Nanobody substitutions against small, acid-soluble spore protein I

An arginine stands out among the largely aliphatic helical residues of the site examined here, offering a binder both a positive charge and a long side chain to lie against. It belongs to the target, small, acid-soluble spore protein I from Paenibacillaceae. All structures and outcomes described below came from computation, and none was measured.

Target sequence: MNINLRQAIVQRVQGKSTEELTEVIQDSVGGTDQALPGLGVLFEIIWENTDDAIHSTLVQTLKDHLPH

Starting nanobody: QVQLVESGGGLVQAGDSLRLSCAASGRTSDIIEMAWFRQAPGKEREFVAAIFLADDITYYADSVRGRFTISKDNAKNTVNLRMNSLKSEDTAIYYCAAAEEYRFKPPTSESDYDYWGQGTQVTVSS

Residues are numbered sequentially along each chain, without an antibody numbering scheme. In the starting model that arginine, target R12, met four consecutive residues of the binder's CDR3 loop: E101, Y102, R103 and F104. Target Q34 was contacted by all three binding loops, and CDR1 and CDR2 also lay against the target's N-terminal residues. Each variant was made from, and compared with, the best design so far, termed the reference. All substitutions were in the binder.

1. The CDR3 substitutions Y102F, R103K and P106Y were expected to reduce affinity greatly. In the reference, Y102 lay against target A8, I9, R12 and G38 and hydrogen-bonded to the backbone of Q34 and G38, while P106 rested on target T32. Phenylalanine lacks the hydroxyl for those bonds, and lysine would keep a positive charge beside target R12. The variant could not be placed reliably, so these explanations remained inferences.

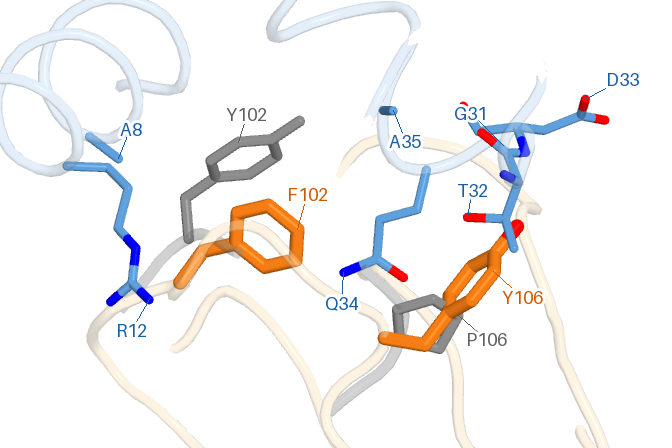
Y102F and P106Y overlaid on the reference pose near target R12, T32 and Q34, with old side chains gray, new ones orange and target residues blue. Each close-up shows one of several predicted models, with close polar atoms joined by dashes; the text follows the consensus of the predictions, so the two can differ.

2. With I32L in CDR1, L53W in CDR2 and F104M in CDR3, the modelled interface deteriorated severely, leaving no dependable pose. I32 and L53 had touched target I3 and M1, respectively, whereas F104 had occupied a broad patch formed by target R12, V13, V24, A35, G38 and L42. Flexible methionine may have filled that space less well than a rigid ring.

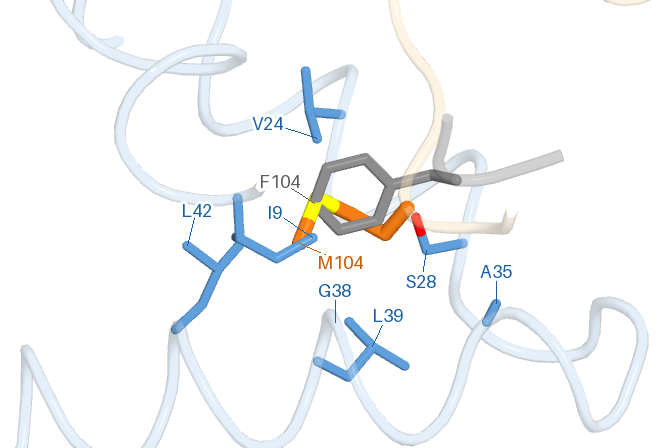
F104M among target V24, A35, G38 and L42.

3. Combining I57R in CDR2 with Y102F and P106Q was predicted to be very harmful. I57 had packed against target D33 and Q34. Arginine could in principle pair with that aspartate, but no trustworthy pose supported this. The loss of the Y102 hydroxyl and of the proline, both shared with the first variant, offered possible explanations.

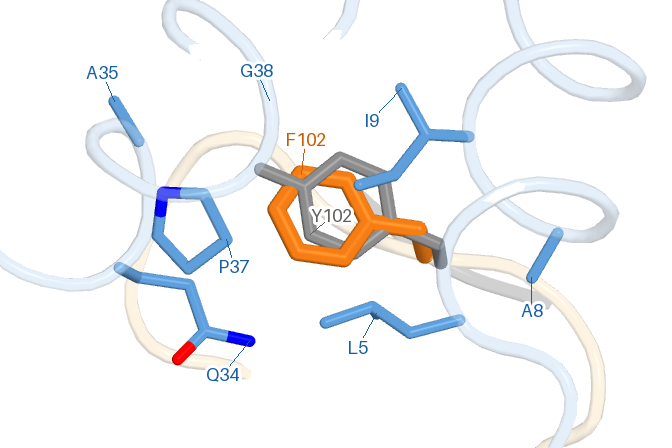
Y102F beside target A8, I9, Q34 and G38.

4. Together, I57L and R103Y were expected to enhance affinity, and both entered the reference. L57 kept the contacts with target D33 and Q34. Y103 still lay against target R12 and bonded to Q34 through its own backbone, but no longer brought two positive charges together, a plausible source of the gain. Elsewhere, binder I32 gained target A8, Y102 shifted its packing from target R12 to L5, and A54 lost contact with L5.

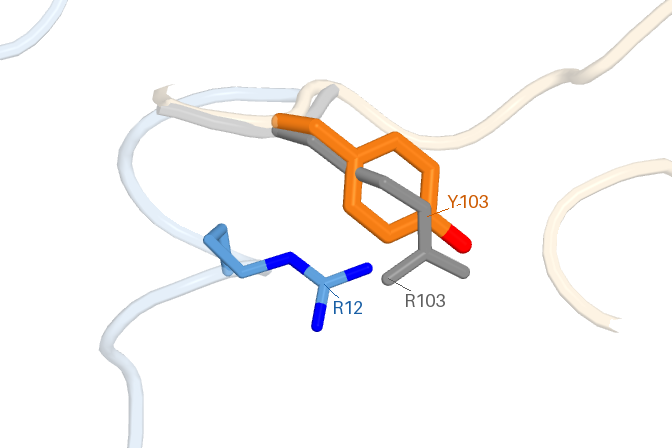
R103Y next to target R12.

5. The pair I32F and Y102M made the modelled interface deteriorate sharply, and the binding orientation became uncertain. Y102 had covered target L5, A8, I9 and G38, and methionine could reproduce neither its ring nor its hydroxyl bonds. Phenylalanine may also have been too bulky where I32 had fitted against target I3 and A8.

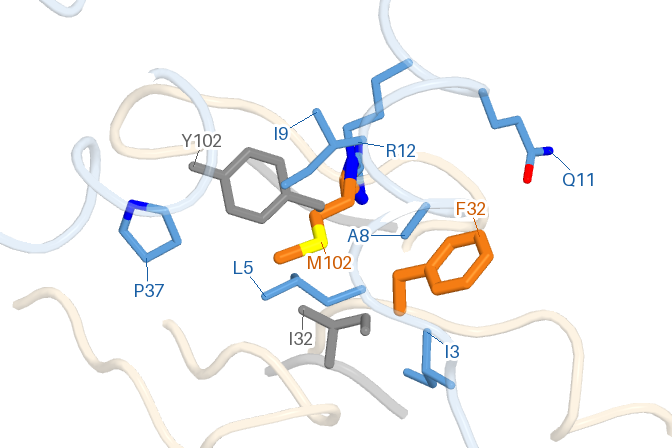
Y102M and I32F with target I3, L5, A8 and I9.

6. A large reduction in affinity was expected from E101D, F104L and P106A. All three made CDR3 side chains smaller, and no reliable complex emerged. Aspartate kept the charge of E101 but may have lacked the reach for its salt bridge to target R12. Leucine offered less surface to the hydrophobic patch, and alanine would relax the backbone beside target T32.

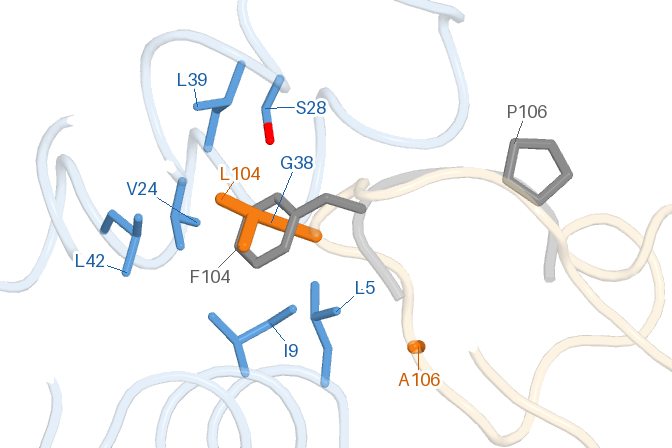
F104L and P106A, shown with target I9, V24, G38 and L42.

7. E101Y and Y103E, which exchanged an acid and an aromatic residue within CDR3, were predicted to be strongly harmful. In the reference, E101 paired with the charge of target R12 while Y103 packed along that residue. The new contacts could not be assigned with confidence, but the result suggested that the placement of these groups mattered as well as their presence.

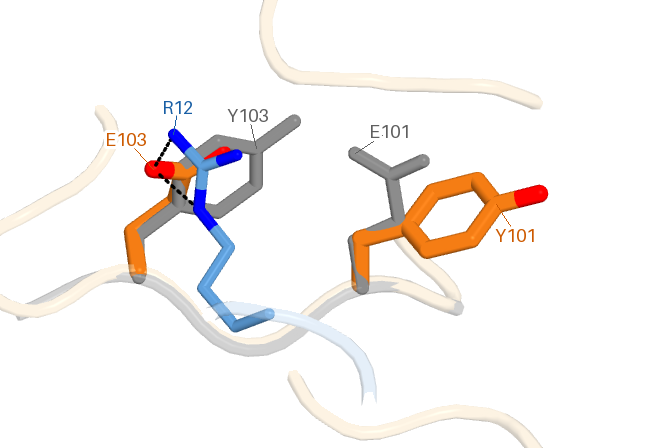
E101Y and Y103E around target R12.

8. The modelled interface deteriorated greatly under I32Y, Y102M and P107N, with no credible pose remaining. P107 in CDR3 had only grazed target Q34, although it may have shaped the loop. As in the fifth variant, a larger ring at position 32 accompanied the loss of Y102, so crowding near target I3 and A8 could not be distinguished from the missing tyrosine contacts.

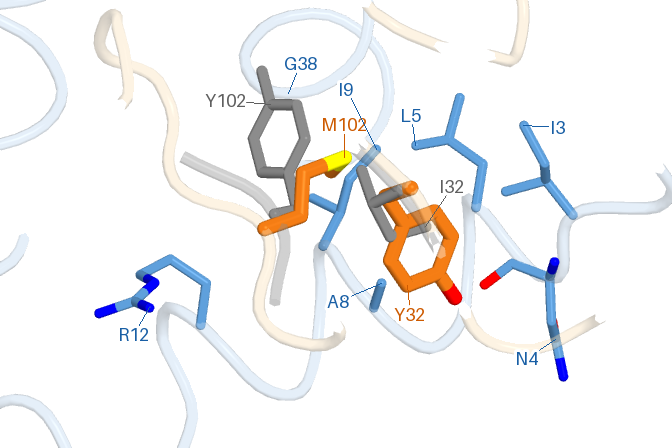
Y102M and I32Y superimposed on the reference pose, with target I3, L5, A8 and G38.

9. Introducing Y102D and F104P with the reversion Y103R was expected to reduce affinity drastically. The variant had no well-defined placement. It lacked all three consecutive aromatic rings that had covered the helical surface, and would have put an acid near target L5 and I9 while restoring a like charge beside R12. Proline may have distorted the loop as well.

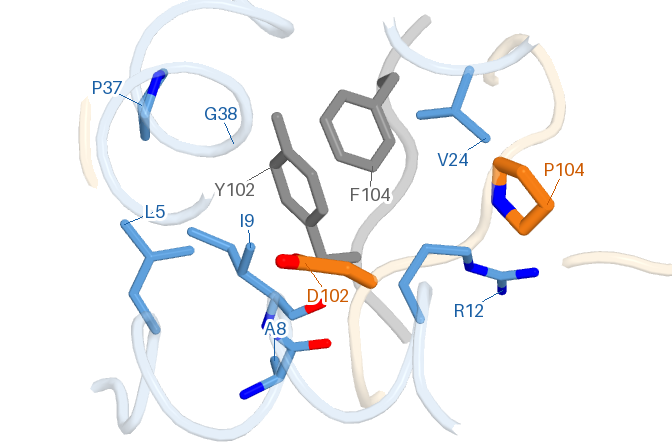
Y102D and F104P laid over the reference pose near target L5, I9, R12 and V24.

10. Substituting F104D and K105A in CDR3 was predicted to be highly harmful, and the pose was left unresolved. K105 had made only glancing contact with target T32 and Q34. The likelier cause was therefore the aspartate, since burying a small charged group against target V13, V24 and L42 would cost hydration and return little packing.

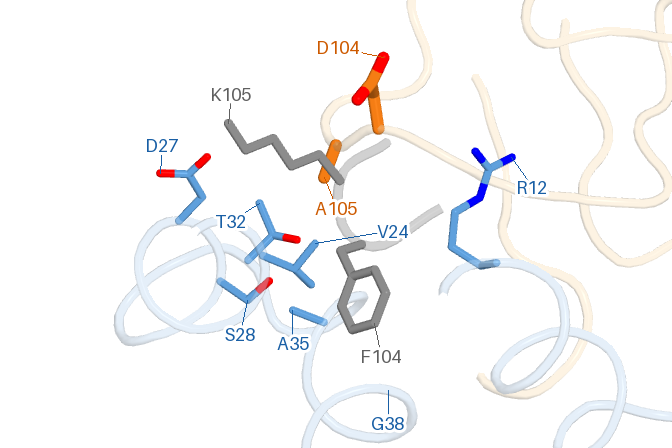
F104D and K105A on the reference pose, with target R12, V24, T32 and A35.

11. With D30S in CDR1, F52L in CDR2 and K105R in CDR3, the modelled interface improved, and all three were carried forward. Position 30 made no persistent contact before or after, and position 105 remained marginal. L52 only brushed target L5, Q34 and P37, against which F52 had packed, while binder A54 regained target L5. The smaller residue may have let CDR2 settle differently, but the contacts did not clearly explain the gain.

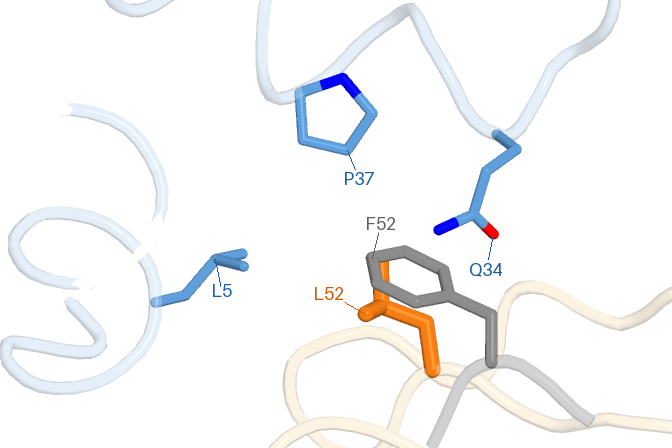
F52L facing target L5, Q34 and P37.

12. The CDR2 substitutions D55L and D56G were predicted to be harmless but of no clear benefit, so the reference was retained. L55 packed against target L5 and P37, whereas aspartate had scarcely reached P37. Neither residue at position 56 engaged the target consistently. Either the added packing was worth little, or the flexibility of glycine offset it.

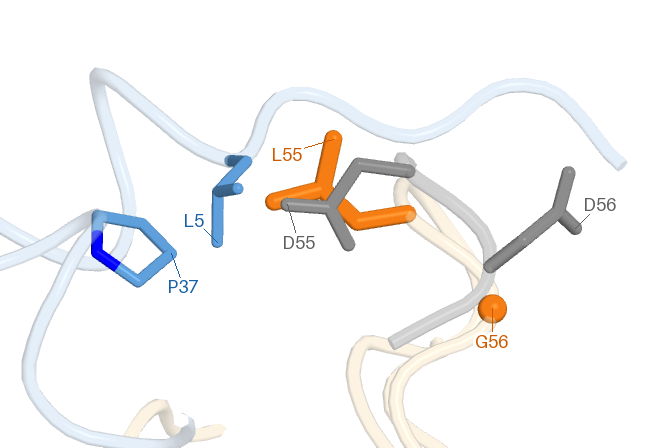
D55L and D56G with target L5 and P37.

13. Affinity was expected to fall steeply with Y102Q, R105S and P106N, for which no convincing arrangement was found. Glutamine can form hydrogen bonds but has no ring to lay across target L5, A8 and I9. Asparagine replaced a proline that now touched both target T32 and Q34, whereas R105 had little direct contact to lose.

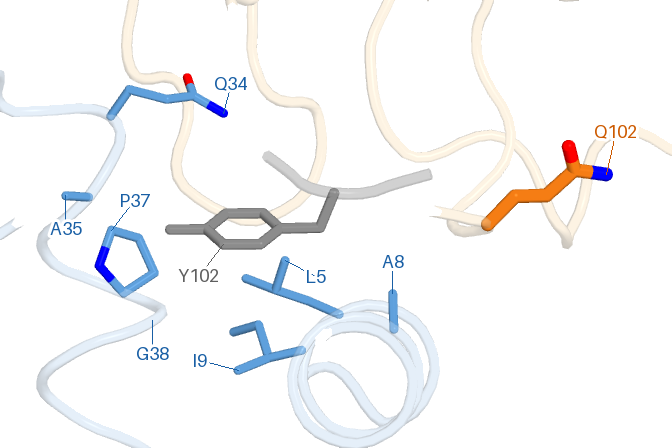
Y102Q overlaid on the reference pose beside target L5, A8, I9 and Q34.

14. E33Y in CDR1, together with L57I and Y103L, was predicted to be severely harmful. E33 had hydrogen-bonded to target Q34, L57 had packed against D33 and Q34, and Y103 had flanked R12. Three residues touching Q34 thus changed at once. A bulky tyrosine may have disrupted the bond made by E33, although the pose was too uncertain to show this.

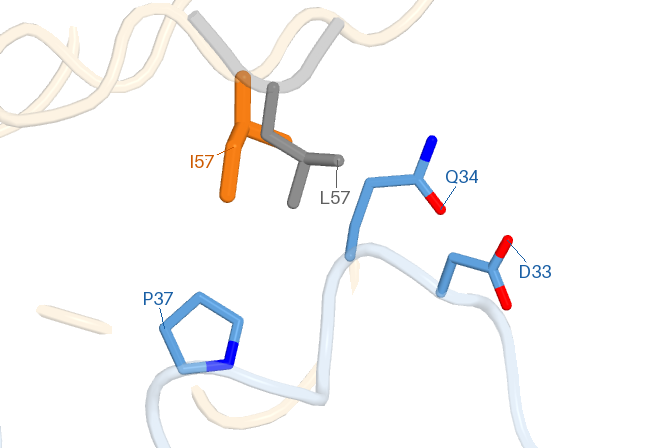
L57I near target D33, Q34 and P37.

15. D55L and Y59N in CDR2, with E100V in CDR3, were predicted to be helpful and formed the new reference. L55 again covered target L5 and P37, and N59 made a hydrogen bond to target Q34 where tyrosine had made no lasting contact. Position 100 had no stable contact in either form. Because D55L had brought no gain alongside D56G, the new bond was a plausible contributor, though its effect was not isolated.

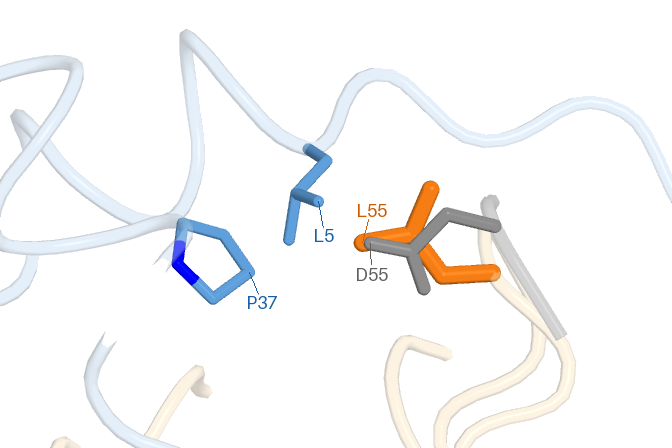
D55L against target L5 and P37.

16. Under L57V, Y102S and F104W, the modelled interface deteriorated drastically and the binder's position became unreliable. Serine retained a hydroxyl but was probably too short to reach the target backbone as Y102 had. Tryptophan may have overfilled the space F104 occupied by target V13, V24 and L42, and valine shortened the side chain facing D33 and Q34.

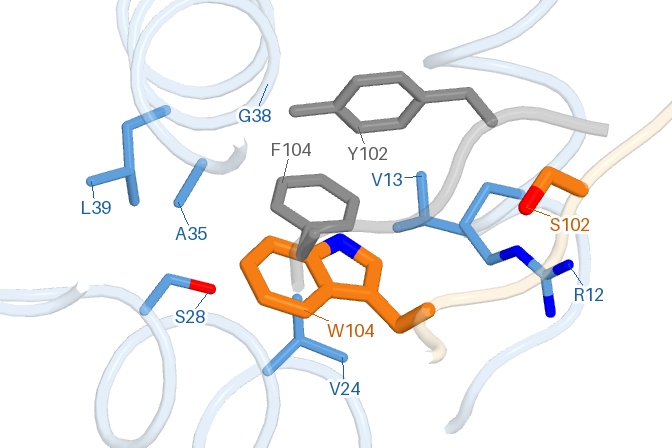
F104W and Y102S placed on the reference pose, with target R12, V13, V24 and G38.

17. L55M with Y102W was expected to reduce affinity greatly. M55 preserved the contacts with target L5 and P37, and W102 packed broadly, adding target R12, Q34 and P37 to the surface tyrosine had covered. However, the hydroxyl bonds to the backbone of Q34 and G38 disappeared, as did the bonds from binder N59 and Y103 to Q34. Wider packing apparently could not compensate for this polar network.

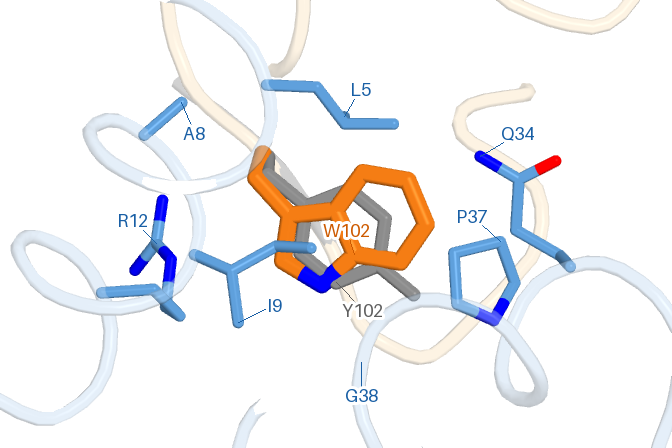
Y102W among target L5, R12, Q34, P37 and G38.

18. The combination of L57I, V100E and Y103L was predicted to be harmful, though not drastically, and was not retained. I57 kept target D33 but traded Q34 for P37. L103 preserved both the packing against target R12 and the backbone bond to Q34, E100 made no persistent contact, and binder Y102 lost its backbone bond to R12. The milder outcome hinted that E33Y had added to the damage in variant 14, although the references differed.

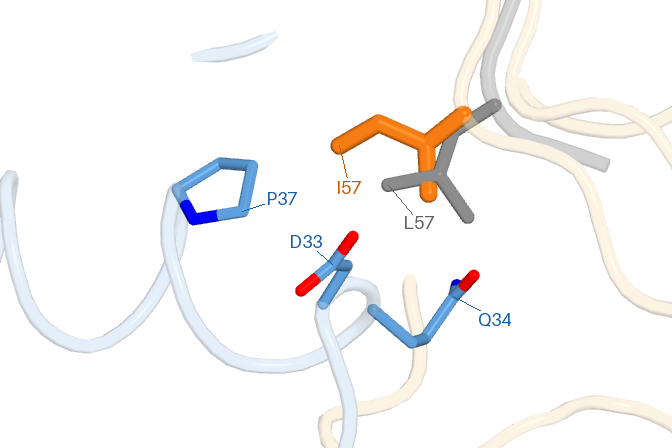
L57I alongside target D33, Q34 and P37.

The best design overall was variant 15, whose predicted binding was far better than that of the starting nanobody and whose interface was modelled with confidence. It carried D30S, F52L, D55L, I57L, Y59N, E100V, R103Y and K105R.

Final nanobody: QVQLVESGGGLVQAGDSLRLSCAASGRTSSIIEMAWFRQAPGKEREFVAAILLALDLTNYADSVRGRFTISKDNAKNTVNLRMNSLKSEDTAIYYCAAAVEYYFRPPTSESDYDYWGQGTQVTVSS

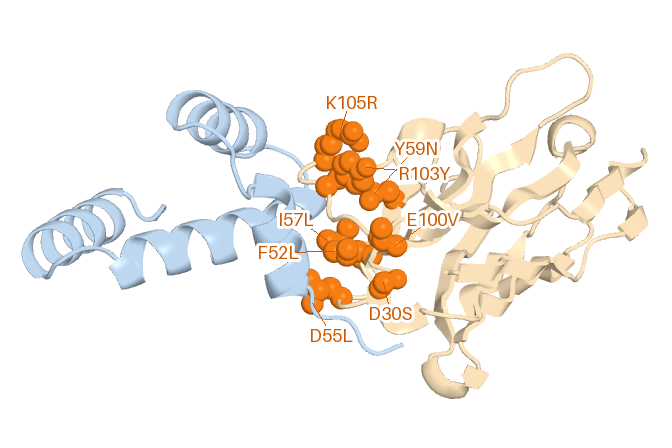
The whole final complex, with the target pale blue, the binder pale orange and side chains that differ from the start as orange spheres.

The predictions favored an interface carried by binder positions 101 to 104, although substitutions always came in groups and each individual preference is therefore inferred. Position 102 called for tyrosine, whose ring covered target L5, A8 and I9 while its hydroxyl reached the backbone of Q34 and G38. Position 104 suited phenylalanine, set against target V13, V24 and L42. Target R12 was best served by glutamate at 101 and an uncharged packing residue, preferably tyrosine, at 103. Around this core, the favored design placed leucines at 55 and 57 against target L5, P37, D33 and Q34, offered Q34 hydrogen bonds from E33 and N59, and kept isoleucine at 32 and proline at 106.

The predictions argued against a positive charge at 103, acids facing the hydrophobic surface, and aromatic bulk at 32 or 33. Above all, they favored leaving Y102 and F104 intact, since every variant that replaced either, even with another aromatic residue, was expected to bind far more weakly.